# Minibinder mutations against an ant DNA polymerase

The target was a DNA-directed DNA polymerase from Formicidae, possibly a single domain of it.

Target sequence: MCDFLENAQIIKNSPLDPRNAFFGGQTGNIATRCDVAGTEKIRYIDVCSLYPYVLKTGAFPISHPKIYIGEECSKLIGVAPDFDFNSLEELIHCKILPPRDLFHPVLPYRIRDKLLFALCRSCCETFSQAECTHSLAEREFEGTWVSCELRKAVEKGYRVSKVSEIWQYEVTRYDPDTGQGGLFTGYINSFLQLKQEASGWPNECVNDEAKERYLREYEETEGIVLDKNNIAQNPGLRSVAKLCLNSFWGKFGQRSNLPNTEIVKNYQRLAALLTSPEHEITDILPVNDEVIYVSWRLRKEAVVASPQTNVVIAAFTTALARLKLYEHLELLNRRVLYYDTDSCIYISTGNPNEYEPRTGNFLGDMTDELES

Starting binder sequence: MKEIDLAGASKEERKEFFKEVAKEQSFTLTVISETDDGKYVYLLLTLKDGTKYTIREPVSFYFFRR

Here is the predicted structure of the unmutated complex.
Amino acid sequence: MCDFLENAQIIKNSPLDPRNAFFGGQTGNIATRCDVAGTEKIRYIDVCSLYPYVLKTGAFPISHPKIYIGEECSKLIGVAPDFDFNSLEELIHCKILPPRDLFHPVLPYRIRDKLLFALCRSCCETFSQAECTHSLAEREFEGTWVSCELRKAVEKGYRVSKVSEIWQYEVTRYDPDTGQGGLFTGYINSFLQLKQEASGWPNECVNDEAKERYLREYEETEGIVLDKNNIAQNPGLRSVAKLCLNSFWGKFGQRSNLPNTEIVKNYQRLAALLTSPEHEITDILPVNDEVIYVSWRLRKEAVVASPQTNVVIAAFTTALARLKLYEHLELLNRRVLYYDTDSCIYISTGNPNEYEPRTGNFLGDMTDELES
Amino acid sequence: MKEIDLAGASKEERKEFFKEVAKEQSFTLTVISETDDGKYVYLLLTLKDGTKYTIREPVSFYFFRR
């Protein structure tokens, strides 16, 4: 009965376009009422440098993709219902059915320029807030996702029904035991080292033993050997290092040409920004005799479509970033009130047996925004 | 009653607003309406001291509960 219509839909679904795997940050507002009582407290936590963390620690493609279409996909992942996504880093075009009872949806879906996280395709298409009564076919999504998101989705109860196309990549990932690997680890480590050295010694480093312990802990955690001769407070240099860490993601994740802000401390850099044919200066703020804030964006003439590799890196990066936050969402579950990309508001009940995100100062640690 | 447009706010402005809301340790946030174009929702935020805000936000923040 539906073979003609299904064939028409199959024609519309080919080929895989990596731009369709590039979504955005995990966002949501869950609470309609919150009245904390007794030992309960509202907590506001952030992931420390979410995108630098993901760029340092994630798996990223280093090759052109090997492309599998139709029945050839079974060579990589098997057949329904026992698909296996565990061993590969891929872009996958598939049909997937969400579970009915999951509190935090895993997969993003884009419709009419809206990014939604939902358990029903038809509810997304109508923007319905009503209780879902749709059939399985009406709830099923079709789209392109990064394999790491699909692995999490299957873990949380999603069922993949059909895989139509796979782009398989060779990848690199930083190995902390060997100090090798990772596509962006060298860049992130260089500016993380600069930022950390420009921050000076932590207050607890009151003697040489504490300083050596700090250096050792930092090397063990981040894989970076700080140069103790360079450790001195330099707020300007620290701010530049932070901007370099944050602006690096902007090269891959830009969906629009939004302004960037750079802290400028020397005239050569300022002149380069002012005279660059590729940049449009949007604001200049003299902070003091030594520091100028410069806001800029690429001119329309210099804005190009991302190379296919850049958009794939952006898709992997945002998928990994969403999963980093999701680690906390799934454990906090119904205690979550609000979240936006790298941050989460939730109820802490005071029960020592409940999950509480650990706080810390290393990349990827959580920081408590209300106590600082 | 105050009116706040979070749909035009930067991520940093949104974080600062919700940081202040979280400091109150009590609030109620309810959807009042959607705009006719389907792009925005209006919300009523009520704080512990009875302060009320009418907030405009993108609809995408509130759909995922489906």

All structures and binding changes described here are computational predictions, not experimental observations.

## Trial 1: F61N

Predicted binding with F61N improved. In a binder loop, F61 had rested against target T27, G28, Y338 and D340. N61 kept only T27 among these, preserved the main-chain pairing with target N29 and added a hydrogen bond from its backbone to that residue. The ring was evidently dispensable, and a compact polar side chain may have let the loop settle better. F61N was carried forward.

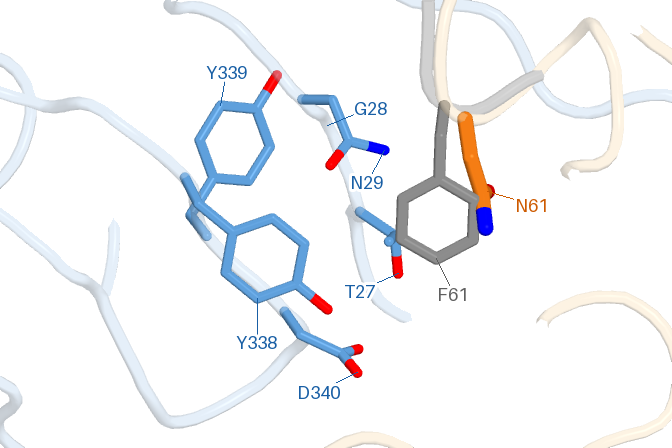
F61N near target T27, G28, N29 and Y338, with the old side chain in gray, the new one in orange and target residues in blue. Each close-up shows one of several predicted models, with close polar atoms joined by dashes; the description keeps to bonds found in a majority of the models.

## Trial 2: F63N

If F63N were made, binding would probably be compromised. Binder loop residue F63 had nestled among target L116, A118, C123, C124, F127, S128 and Q129, whereas N63 only grazed target N29. A small amide was probably a poor substitute for a ring covering this largely hydrophobic patch. F63 was retained.

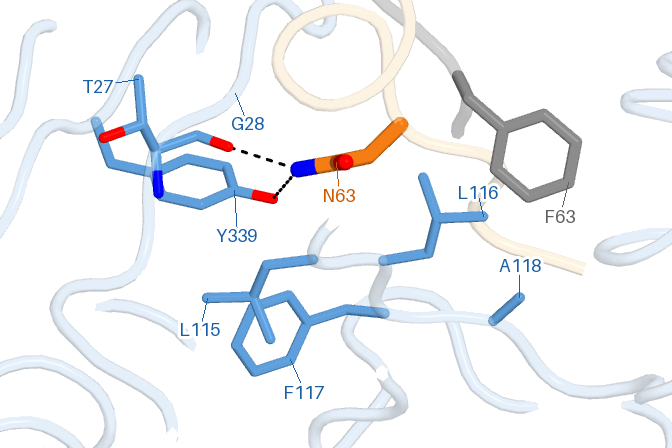
F63N with target L115, L116, F117 and A118.

## Trial 3: K19S/L29I

The predicted consequence of K19S/L29I was roughly unchanged binding. In the binder's first helix, S19 still touched target Y44 but lost the lysine's reach to L370. In the binder's second strand, I29 kept both the packing and the backbone hydrogen bond with target T32. Most local contacts thus survived, consistent with the neutral result. Neither mutation was kept.

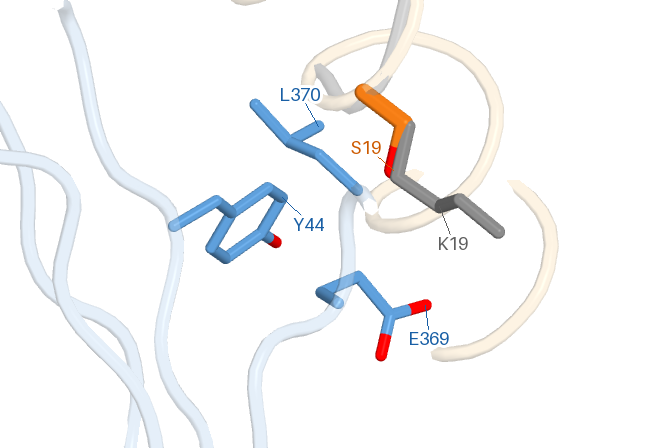
K19S with target Y44, E369 and L370.

## Trial 4: F18M/S60E

Modelled binding with F18M/S60E improved. On the binder's first helix, M18 retained the phenylalanine's contacts with target Y338 and I345 and also reached Y44. In the binder loop, S60 had only brushed the target, while E60 lay against target K114, though without a salt bridge.

Flexible methionine may have fitted between the tyrosines better than a rigid ring, and glutamate may have suited the nearby positive charge. Their contributions could not be separated, and both joined the best design so far.

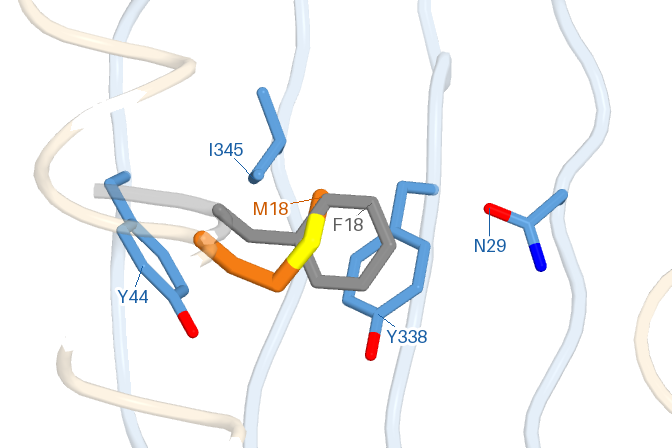
F18M with target Y44, Y338 and I345.

## Trial 5: R65H

With R65H, binding would probably be stronger. Near the binder's C-terminus, R65 had made only glancing contact with the target. H65 sat against target C123 and Q129 and hydrogen-bonded to the S128 backbone, while binder F64 and R66 gained hydrogen bonds to target Q129. The compact polar ring seemed to help anchor the whole tail. R65H was carried forward.

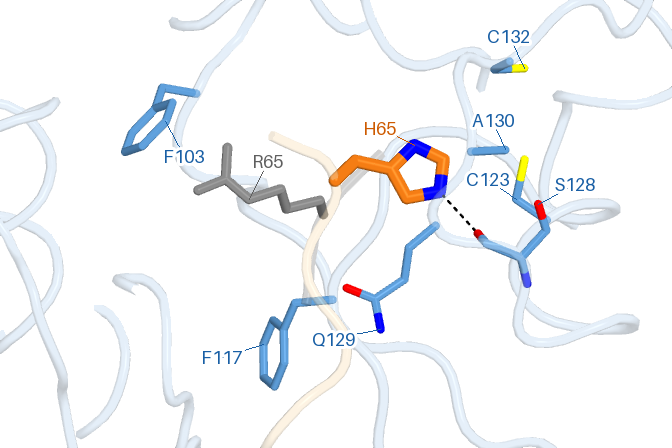
R65H with target C123, S128 and Q129.

## Trial 6: L29I/N61L

The computed consequence of L29I/N61L was greatly weakened binding. Binder I29 stayed paired with target T32 but no longer touched target N29. Binder L61 kept the main-chain pairing with that asparagine but lost the additional hydrogen bond, and binder E57 and R66 lost their bonds to it too.

Since L29I had been tolerated alongside K19S, the nonpolar leucine at 61 was the likelier cause, although it was not tested alone. Both mutations were dropped.

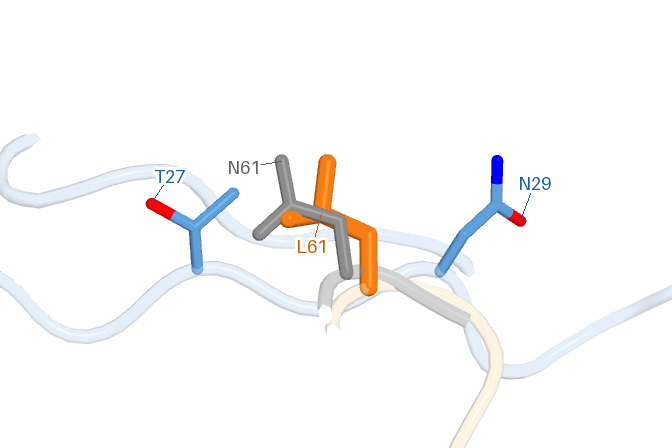
N61L with target T27 and N29.

## Trial 7: M18Y

Predicted binding with M18Y worsened sharply. Binder M18 had spanned target Y44, Y338 and I345, but Y18 touched only Y338. Binder Q25 and S26 also lost hydrogen bonds to the target backbone at V36 and C34. Like the original phenylalanine, tyrosine missed target Y44, suggesting that a rigid ring fitted this site less well. M18 stayed.

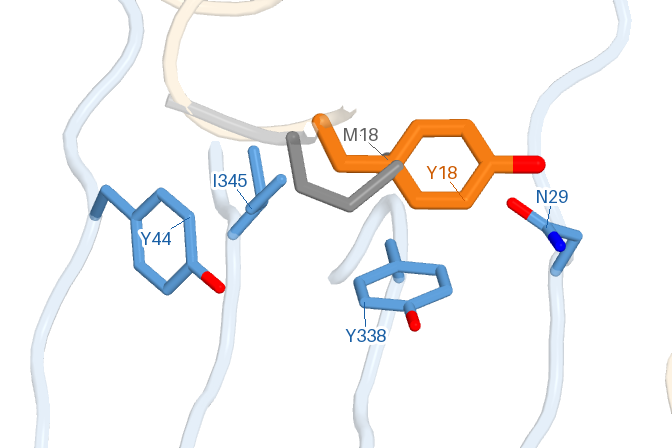
M18Y with target Y44, Y338 and I345.

## Trial 8: E60R

If E60R were introduced, binding would probably be severely compromised. Binder R60 left target K114 and hydrogen-bonded to target Y338, which lost its bond with binder R14. Binder M18 and N61 also lost contact with target Y44 and T27, respectively. The charge reversal may have driven the side chain away from the lysine and disturbed neighboring contacts. E60 was retained.

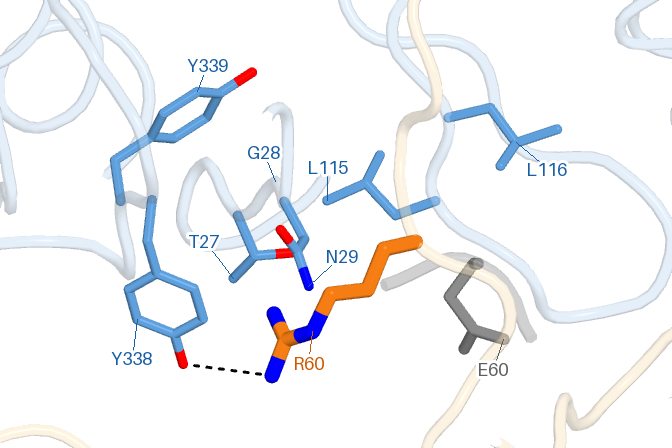
E60R with target T27, N29, L116 and Y338.

## Trial 9: L29R

The predicted consequence of L29R was weakened binding. Binder R29 kept the backbone pairing with target T32 and gained a hydrogen bond to target N29, but no longer packed against T32. Binder F27 also lost contact with target A31. Leucine and isoleucine had both covered the threonine, so a polar bond may have been a poor trade for that aliphatic contact. L29R was discarded.

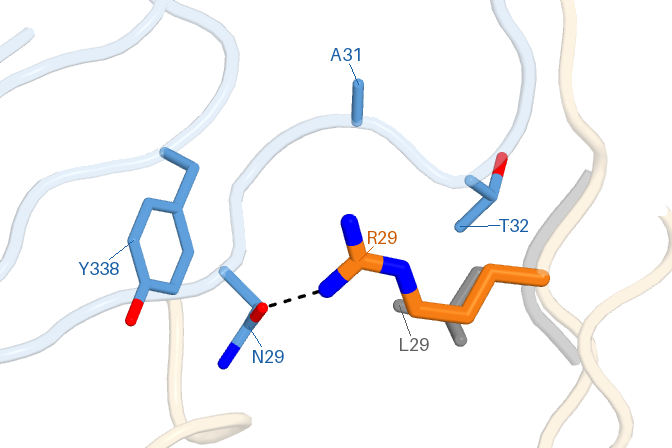
L29R with target N29, A31 and T32.

## Trial 10: N61Q

Computed binding with N61Q worsened greatly. Binder Q61 gained a hydrogen bond to target T27 and contact with G28, but lacked the additional backbone bond to target N29, as phenylalanine and leucine had. Binder H65 also lost its bond to target S128. Glutamine is just one methylene longer than asparagine, so polarity alone appeared insufficient and length seemed to matter. N61 stayed.

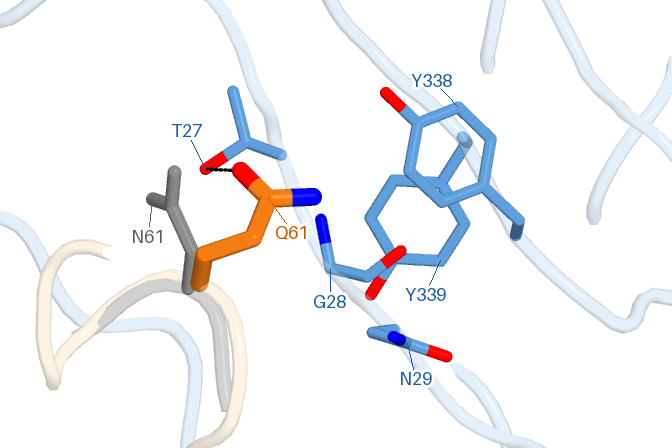
N61Q with target T27, G28 and N29.

## Trial 11: M18Y/K19R

If M18Y/K19R were made, binding would probably be much weaker. Binder R19 kept the lysine's contact with target Y44 and salt bridge with E369, adding a hydrogen bond to the E369 backbone. Binder Y18 bonded to target N29 but again missed Y44 and I345. M18Y alone had caused a large predicted loss, so it was the likely cause here, and K19R did not rescue it. Neither was kept.

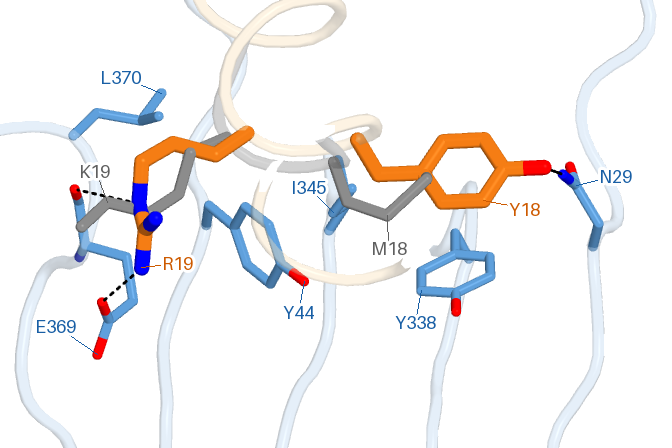
M18Y/K19R with target Y44, Y338, I345 and E369.

## Trial 12: E60L/Y62L

The modelled consequence of E60L/Y62L was a large loss of binding. Binder L60 touched target K114, L116 and F127, while binder L62 lay against target N29 and lacked the backbone hydrogen bond that Y62 had made to target Q129. The binder also shifted on the target. Losing the negative charge or the tyrosine could have unsettled the loop, but their effects were not separable. Both mutations were dropped.

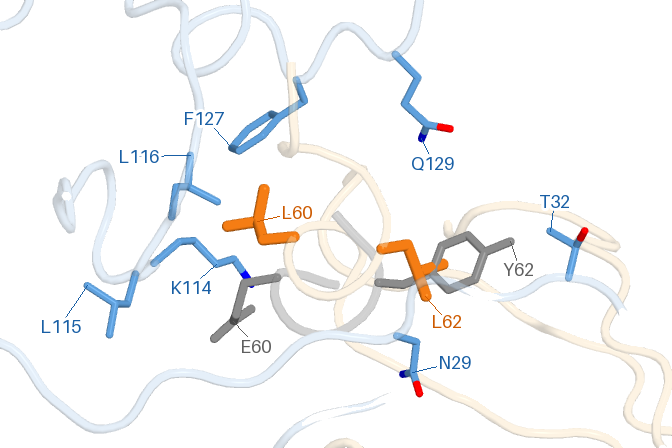
E60L/Y62L with target N29, K114, L116, F127 and Q129.

## Trial 13: F27L

Predicted binding with F27L worsened. In the binder's second strand, F27 had covered target A31 and C34. L27 preserved the backbone pairing with C34 but lost the side-chain packing, suggesting that leucine was too small for the site. F27 was retained.

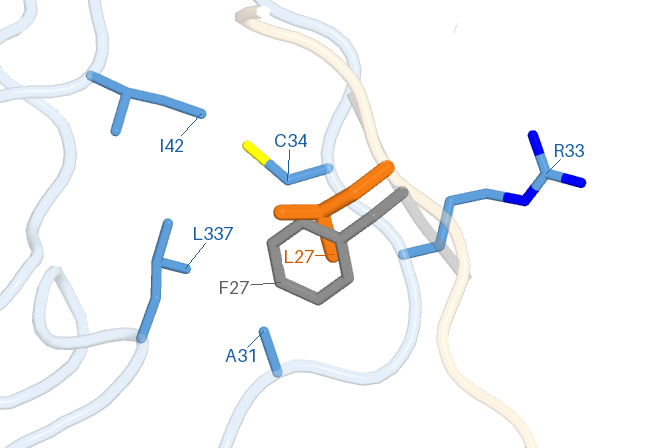
F27L with target A31, C34, I42 and L337.

## Trial 14: F27M

With F27M, binding would probably be compromised. Binder M27 reached target A31 and kept the backbone bond with C34, but did not pack against that cysteine. Together with F27L, this suggested that the site favored a broad ring over hydrophobicity alone. F27M was discarded.

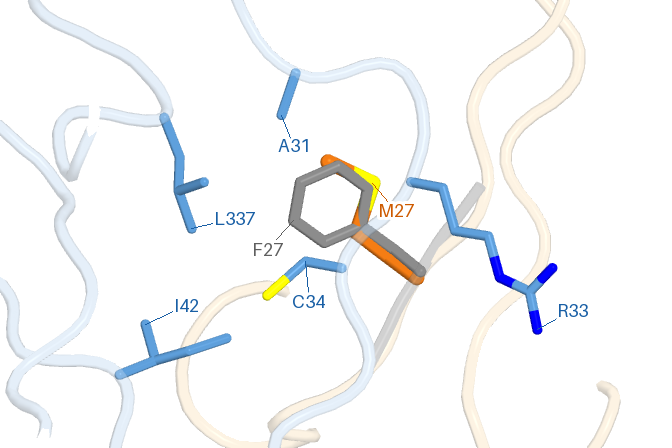
F27M with target A31, C34, I42 and L337.

## The best design

The best design overall carried F18M/S60E/F61N/R65H. It was predicted to bind far better than the starting binder, with a confidently modelled interface.

Final binder sequence: MKEIDLAGASKEERKEFMKEVAKEQSFTLTVISETDDGKYVYLLLTLKDGTKYTIREPVENYFFHR

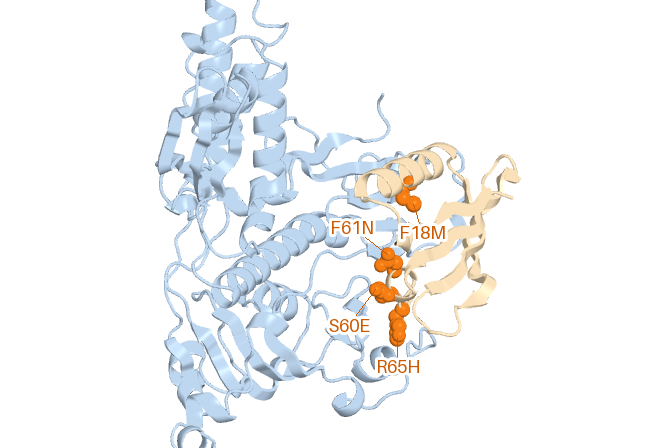
The final complex, with the target in pale blue, the binder in pale orange and side chains that differ from the start as orange spheres.

## What this target wants from a binder

Along the binder's first helix, the predictions favored flexible methionine at 18, against target Y44, Y338 and I345. Binder K11, K15 and K19 formed salt bridges with target D342, D46 and E369, though their importance was not tested individually. In the second strand, which paired with the target backbone, the predictions favored phenylalanine at 27 over target A31 and C34, and an aliphatic residue at 29 against target T32.

In the binder's tail, they favored glutamate at 60 beside target K114, short polar asparagine at 61 beside target N29, phenylalanine at 63 on the patch around target L116 and F127, and histidine at 65 near target S128 and Q129.

They argued against tyrosine at binder position 18, leucine or methionine at 27, arginine at 29 or 60, larger residues at 61, asparagine at 63, and paired leucines at 60 and 62. A new hydrogen bond or hydrophobic contact was often not enough to improve predicted binding when existing contacts were lost with it.